# Side-chain chemistry at the interface of a minibinder and ThiS

An exposed β-sheet poses a chemical problem for a helical binder: its nonpolar side chains must be covered without stranding the charges and backbone groups among them. The target here was the sulfur carrier protein ThiS from Campylobacterales, and the binder was an 82-residue miniprotein. All structures and effects on binding described below came from computational prediction, not from laboratory measurement.

Target sequence: MEVVVNGKKMEFPKGSTIEDILNKLQIRDKVMATAVNLEVVKKENWKNFTPQDGDRIEFLQFVGGG

Starting binder sequence: DEEEKEKRISKVLAKILRLFIKYNFDNEVRYIFEDLVEAVDEKNRKKAKEMINKLEKELKKYDADKVKDIYRDLKKLKKLLQ

A model of the two together, with the target as the first chain:
Amino acid sequence: MEVVVNGKKMEFPKGSTIEDILNKLQIRDKVMATAVNLEVVKKENWKNFTPQDGDRIEFLQFVGGG
Amino acid sequence: DEEEKEKRISKVLAKILRLFIKYNFDNEVRYIFEDLVEAVDEKNRKKAKEMINKLEKELKKYDADKVKDIYRDLKKLKKLLQ
């Protein structure tokens, strides 16, 4: 499955959820909000939302710290 | 329709999110936006309006060119949340 994350093409296993992607990118603890194709995905749905091939995903992260 | 209105609200929030990704805003603004998204998700319109106002105030420290589109989208969001 190929998706565009914050403007960069990335490939993930078919059936990956938003939470799976966040964990694979090691940013789960840093992401404050998620949108897929200009629609906000509620935090409670990250475990169940499965993006499709060609989807645009945007993650808003806090910056700095540790 | 309420369902269509919720989709419009989500789209406006996502556009603001994209602008935050594009520009280098500090964490104080990002935390307020996170609280705004949560308030909208909870359908707490009073808190959502409060967070919009707080966000507008905090954004004043940035150049007008960077925040112009965000202010426009926040105004649209206020109208949708009435």

Two binder helices formed the starting interface. On the first, S10 hydrogen-bonded to the backbone of target V40, A14 lay against target L38, R18 formed a salt bridge with target E58, and L17, F20 and I21 gathered around target L60. On the second, N27 and R30 hydrogen-bonded to the backbone of target V63 and Q61, while E34 and D41 paired with target K43 and K42. Each variant was built on, and compared with, the best design up to that point, termed the working design. All mutations were in the binder, and effects of simultaneous mutations could only be separated by inference.

(1) The K7P/N27S variant was predicted to bind the target much worse, and no reliable complex emerged. K7 had only grazed target E39, but proline lacks the amide hydrogen that a helix needs. N27 had rested against target F62 and V63 and bonded to the V63 backbone, which the shorter serine might not reach. The starting design was kept.

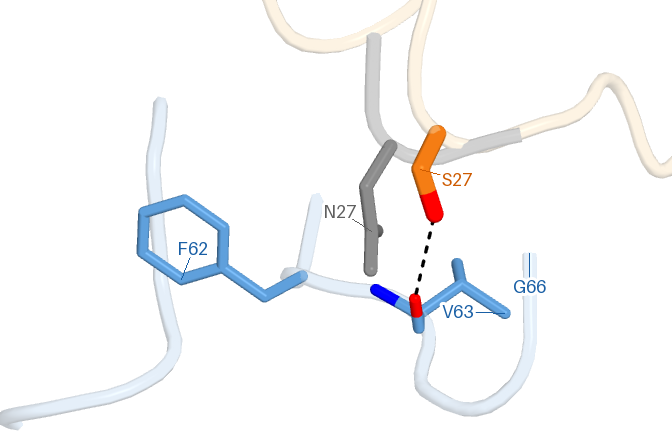
Binder mutation N27S near target F62, V63 and G66, with the old side chain gray, the new one orange and target residues blue. Throughout, dashed lines are the polar contacts of just the one model drawn; a bond that most other predictions lack is treated as absent in the text.

(2) L17I/Y31E/D41N/K75E was expected to strengthen the complex. E31 retained the tyrosine's contact with target M32 and added F62, while binder R30 gained target L60. There were also losses: I17 kept only target A33 of the leucine's four partners, binder I21 left target L60, and N41 touched target K42 without a salt bridge. Position 75 stayed outside the interface. The contacts did not clearly explain the gain, but this variant became the working design.

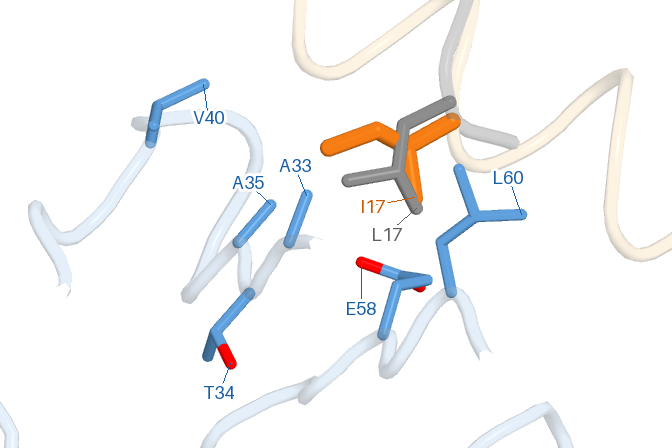
L17I beside target A33, T34, A35, V40, E58 and L60.

(3) As a result of A14R/I21T/E31Q, much predicted affinity was lost, and the binder could not be placed with confidence. Arginine was probably too bulky for the space that A14 had occupied beside target L38. Threonine shortened the side chain that had met target N6 and E58, and glutamine removed a charge near target M32 and F62. The mutations were dropped.

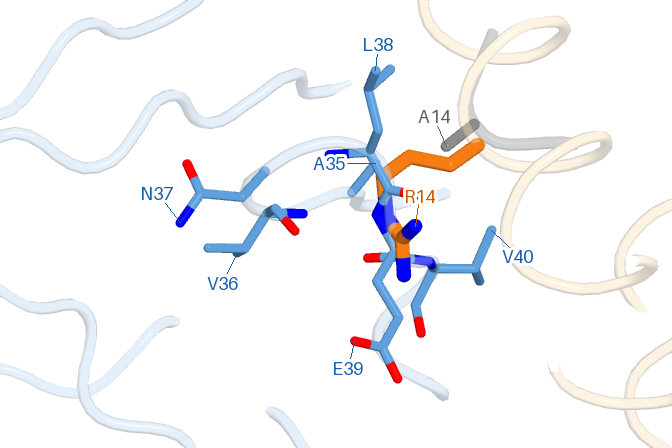
A14R, with the variant overlaid on the earlier design's pose, beside target A35, V36, N37, L38, E39 and V40.

(4) Predicted affinity after F20D/E34V was greatly reduced, with no dependable binding geometry. Aspartate put a charge where F20 had covered nonpolar target L60, and valine could not reproduce the salt bridge from E34 to target K43. Either loss might have sufficed, and neither mutation was retained.

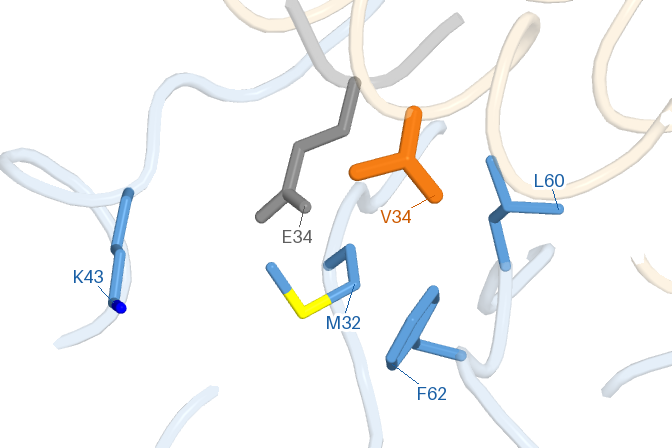
E34V among target M32, K43, L60 and F62.

(5) The I21V/R30K/E31K/N41Q variant bound worse in the prediction. K30 preserved the arginine's contacts, including the bond to the backbone of target Q61, and Q41 still met target K42. V21 exchanged target E58 for L60, while K31 lost target F62 and only brushed M32. Thinner coverage there was a plausible cause, and the working design stood.

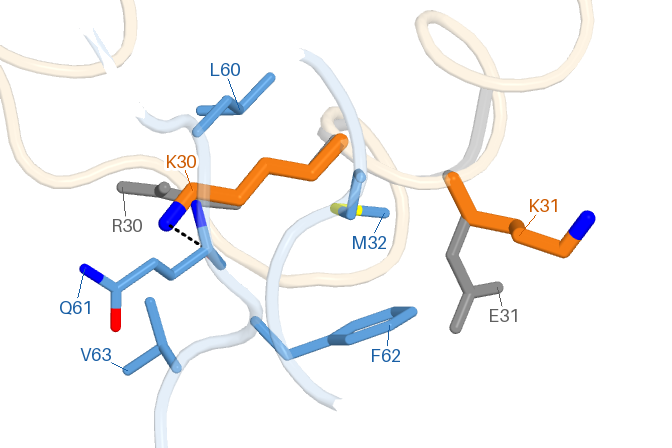
R30K and E31K facing target M32, L60, Q61, F62 and V63.

(6) A14M/R30V/E31D was expected to weaken the complex severely, and it yielded no credible pose. Methionine again enlarged the residue beside target L38. Valine could not make the side-chain bond from R30 to target Q61, and aspartate shortened the reach toward target M32 and F62. The variant was set aside.

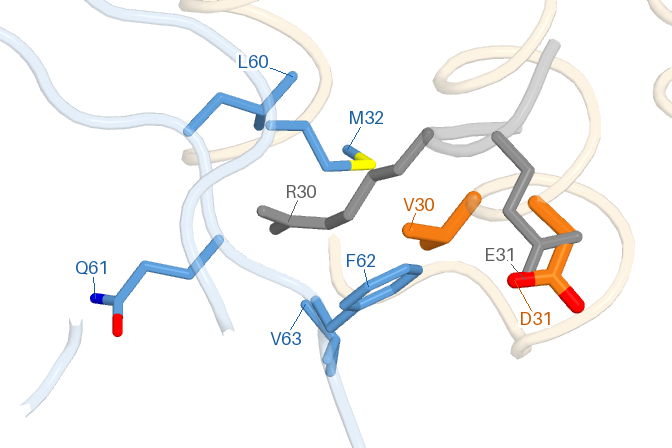
R30V and E31D with target M32, L60, Q61, F62 and V63.

(7) With L13A/E38Q, predicted affinity fell sharply and no convincing complex formed. The contacts offered little explanation, since L13 had scarcely reached target V40 and binder E38 had no stable partner. The leucine may have supported the binder's own fold. Both original residues were kept.

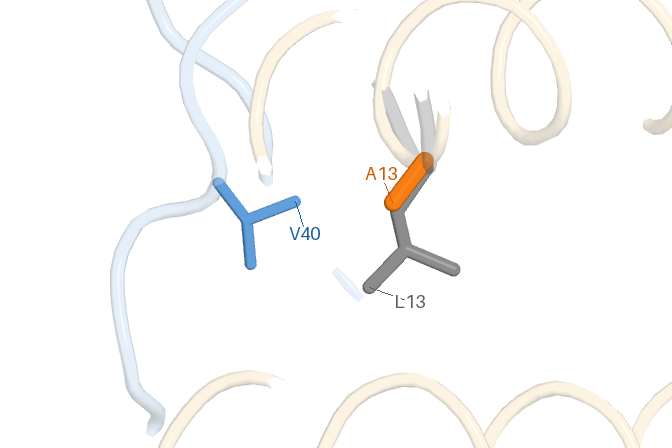
L13A next to target V40.

(8) Computed affinity after S10P/N27Q/R30Y was much lower. Y30 lay against target M32, F62 and V63, but the hydrogen bonds from positions 10, 27 and 30 to the target backbone all disappeared. Q27 made no stable contact, and binder R18 left target L38. Gains elsewhere, including a backbone hydrogen bond between binder N41 and target K42, apparently did not compensate, and the variant was rejected.

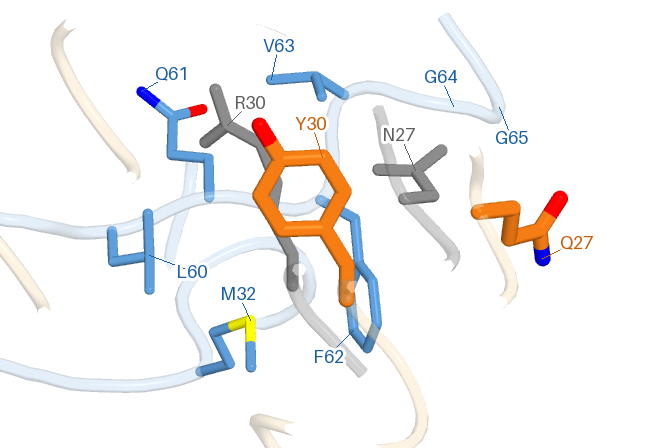
R30Y and N27Q near target M32, L60, Q61, F62, V63, G64 and G65.

(9) The S10G/L13V variant was predicted to bind far less well. V13 sat more closely against target V40 than leucine had, and target L60 gained binder I21 while losing R30. Glycine, however, gave up the hydrogen bond to the V40 backbone and tends to destabilize helices, which probably outweighed the added packing. The working design was unchanged.

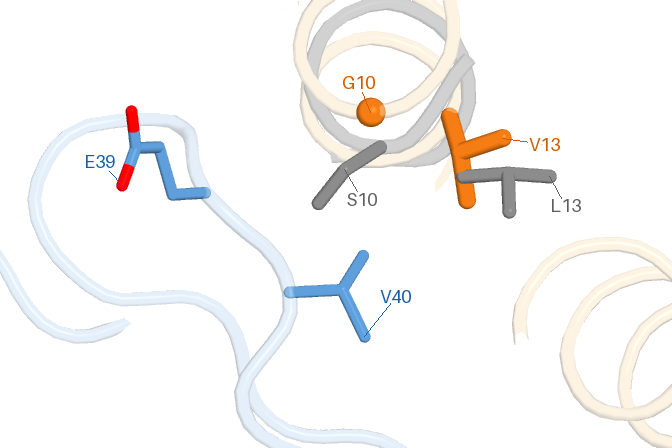
S10G and L13V beside target E39 and V40.

(10) K15L/R30L was expected to strengthen the complex. L15 met target L38, as the lysine had, but without a charge. L30 gave up target M32 and the bond to Q61, and nestled against L60 and F62. Binder I17 and I21 also gained target L60, and binder F33 reached target M32. A more continuous hydrophobic patch seemed to repay the lost hydrogen bond, and both mutations were carried forward.

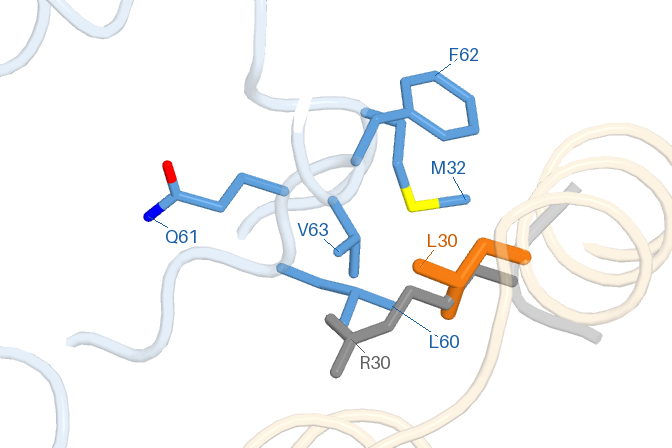
R30L with target M32, L60, Q61, F62 and V63.

(11) As a result of S10D/F25W, a large share of predicted affinity was lost. Aspartate failed to keep the serine's bond to the backbone of target V40, consistent with a need for a hydrogen-bond donor. W25, like the phenylalanine, only skimmed target V63. Binder L13 gained target V40, but binder I17 and N27 lost their packing against target L60 and V63, respectively. The pair was discarded.

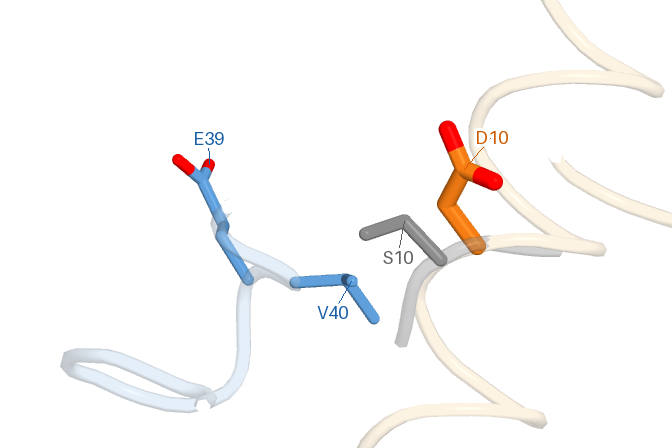
S10D near target E39 and V40.

(12) Modelled affinity after L13A/L30D/F33M was greatly reduced. D30 abandoned target L60 and F62 for M32, and M33 only brushed L60, whereas F33 had covered both M32 and L60. A13 remained marginal to target V40. Binder N27 also lost its packing and hydrogen bond, suggesting that disturbing the hydrophobic patch had loosened its neighbours despite new contacts from binder V37 and N41. No mutation was kept.

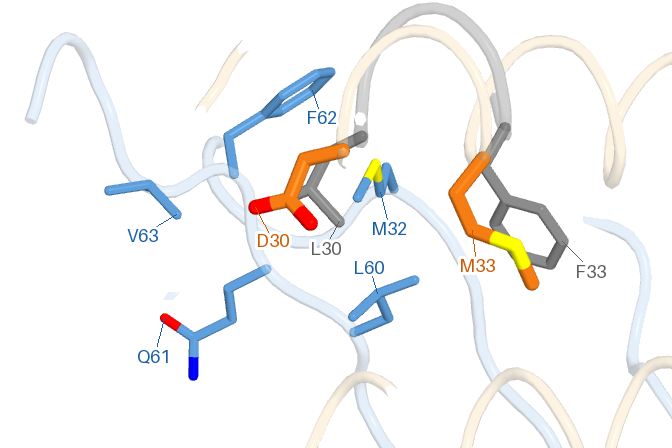
L30D and F33M opposite target M32, L60, Q61, F62 and V63.

(13) The I17Y/N27F variant was computed to bind much worse, with no well-defined pose. Tyrosine probably crowded the space that I17 had filled between target A33 and L60, and phenylalanine had no polar group to replace the bond from N27 to target V63. The working design stood.

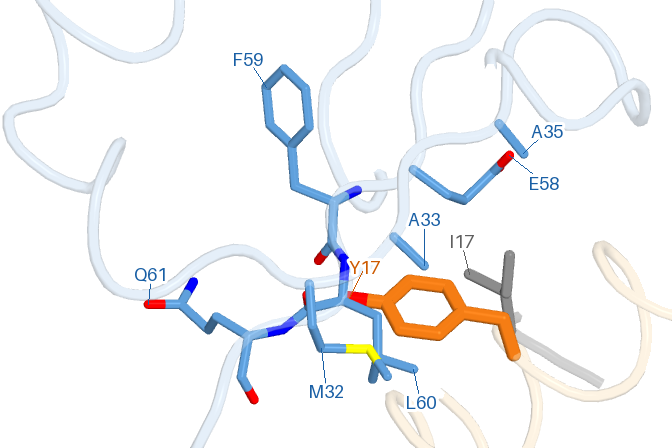
I17Y, with the variant superposed on the earlier design's pose, among target M32, A33, A35, E58, F59, L60 and Q61.

(14) E3K/I21V/L30K was expected to weaken the complex. Position 3 had no stable target contact before or after. K30 restored the bond to target Q61 and the contact with M32 but lost F62, while V21 kept target N6 and relinquished E58, F59 and L60. Binder I17 lost target L60 as well. Hydrophobic coverage again appeared to matter more than this hydrogen bond, and the variant was dropped.

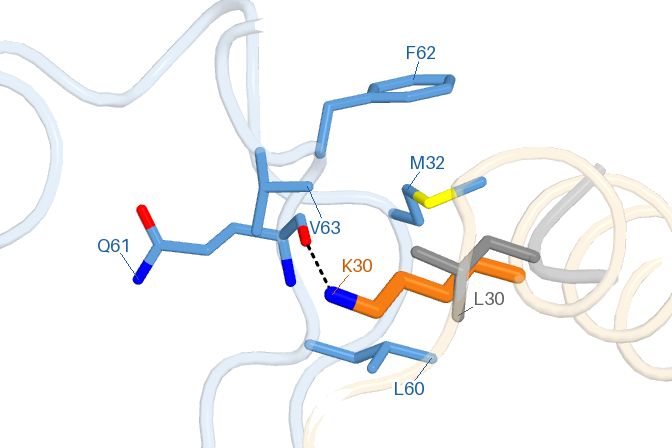
L30K facing target M32, L60, Q61, F62 and V63.

(15) With A14Y/N41Y, predicted affinity dropped steeply. Both tyrosines added contacts, Y14 with target A35 and Y41 with target V40. Yet binder L15 and R18 lost target L38, and binder I21 lost target N6, as though the ring at position 14 had displaced the first helix. Neither tyrosine was adopted.

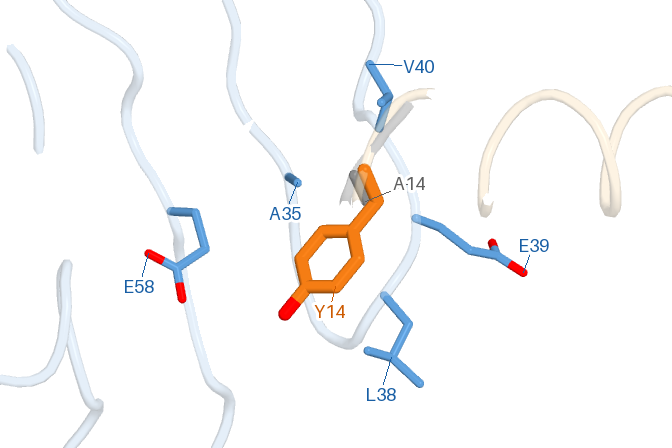
A14Y beside target A35, L38, E39, V40 and E58.

(16) Predicted affinity after N27M/L30M/E31Y/N41Y was much reduced. M27 touched target G64 in place of F62 and V63 and made no hydrogen bond, while M30 held target L60 but lost F62. Y31 kept target F62, and Y41 again added target V40. The salt bridge between binder E34 and target K43 also broke. Losing both polar anchors probably contributed, and the variant was rejected.

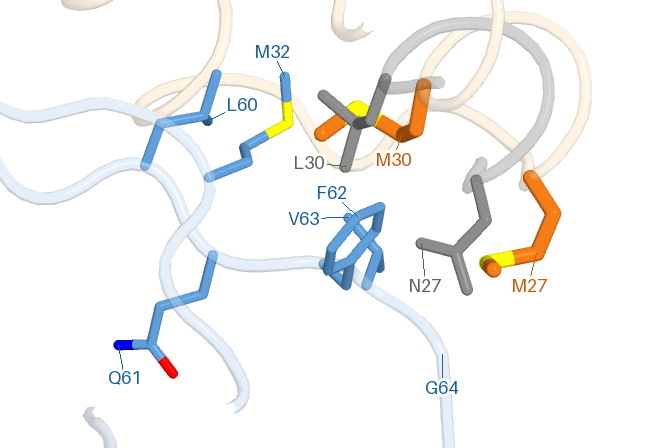
L30M and N27M near target M32, L60, Q61, F62, V63 and G64.

(17) The F20M/V37I variant was predicted to bind the target better. Methionine maintained the contact with target L60, and I37 came just within reach of target M32 and A33, where valine had made no stable contact. Binder F33 lost target M32. A better nonpolar fit was possible, although such small changes did not establish the cause. Both mutations entered the working design.

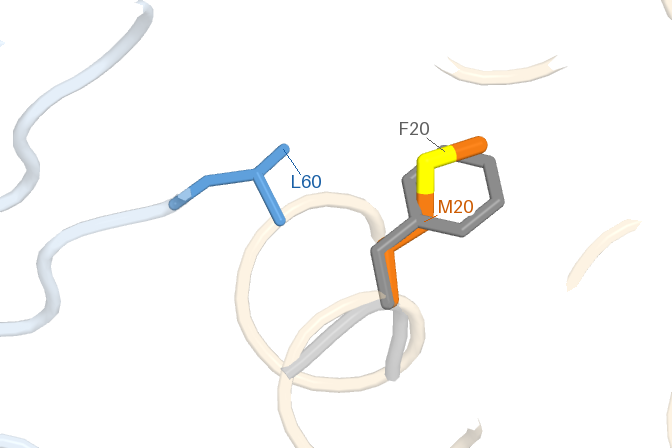
F20M next to target L60.

(18) K11R/F25V/L30E was expected to weaken the complex greatly. R11 engaged target L38 more fully than lysine had, and V25 remained peripheral to target V63. E30 kept target L60 and F62 and added M32, while binder E34 lost target F62. The likely cost was a carboxylate confined among nonpolar groups, echoing the aspartate tried here. The mutations were not retained.

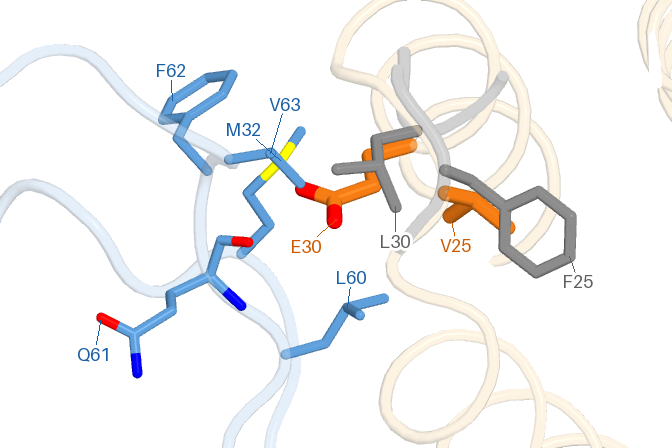
L30E and F25V with target M32, L60, Q61, F62 and V63.

(19) As a result of S10N/Y23K/N41E, predicted affinity was gained. Asparagine preserved the hydrogen bond to the backbone of target V40 and also packed against that residue, plausibly improving on serine. Position 23 stayed clear of the target. E41 still touched target K42 and offered a complementary charge, although no salt bridge was seen. All three mutations were carried forward.

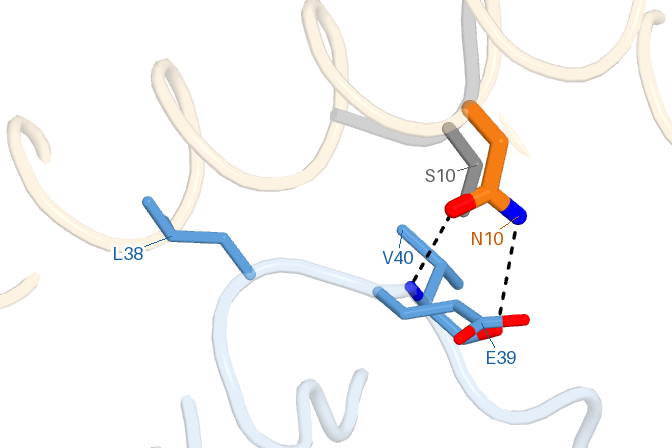
S10N beside target L38, E39 and V40.

Variant 19 was the best design overall, with a confidently modelled interface, and was predicted to bind far better than the starting design. It differed from the start by S10N/K15L/L17I/F20M/Y23K/R30L/Y31E/V37I/D41E/K75E.

Final binder sequence: DEEEKEKRINKVLALIIRLMIKKNFDNEVLEIFEDLIEAVEEKNRKKAKEMINKLEKELKKYDADKVKDIYRDLEKLKKLLQ

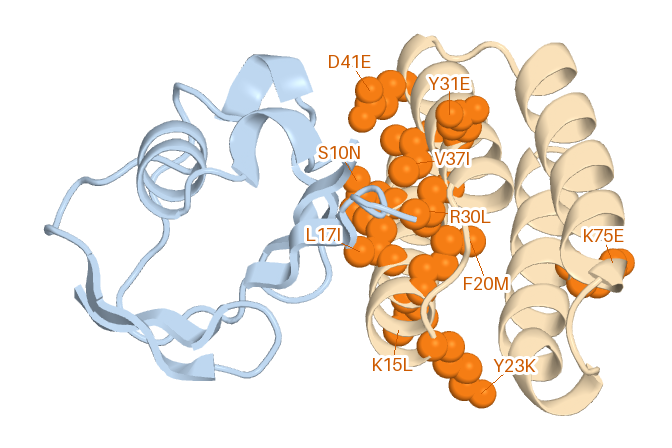
The whole final complex, with the target pale blue, the binder pale orange and side chains that differ from the start shown as orange spheres.

The predictions favored a hydrophobic centre over target L60 and F62, supplied by binder I17, M20, I21, L30 and F33, with binder L15 covering target L38. Around it, they favored neutral hydrogen-bond donors of suitable length: asparagine or serine at binder position 10 for the backbone of target V40, and asparagine at position 27 for that of target V63. The salt bridges from binder R18 to target E58 and from binder E34 to target K43 persisted in the best design, whereas the bond to target Q61 and the salt bridge to target K42 appeared dispensable.

Because mutations were always combined, the cautions remained inferences. The predictions disfavored enlarging binder A14, shortening L13 or I21, replacing N27, putting an aromatic ring at position 17 or proline or glycine in the first helix, and placing a carboxylate at position 10, 20 or 30. They favored a close nonpolar fit with its polar anchors intact over side chains that merely touched more of the target.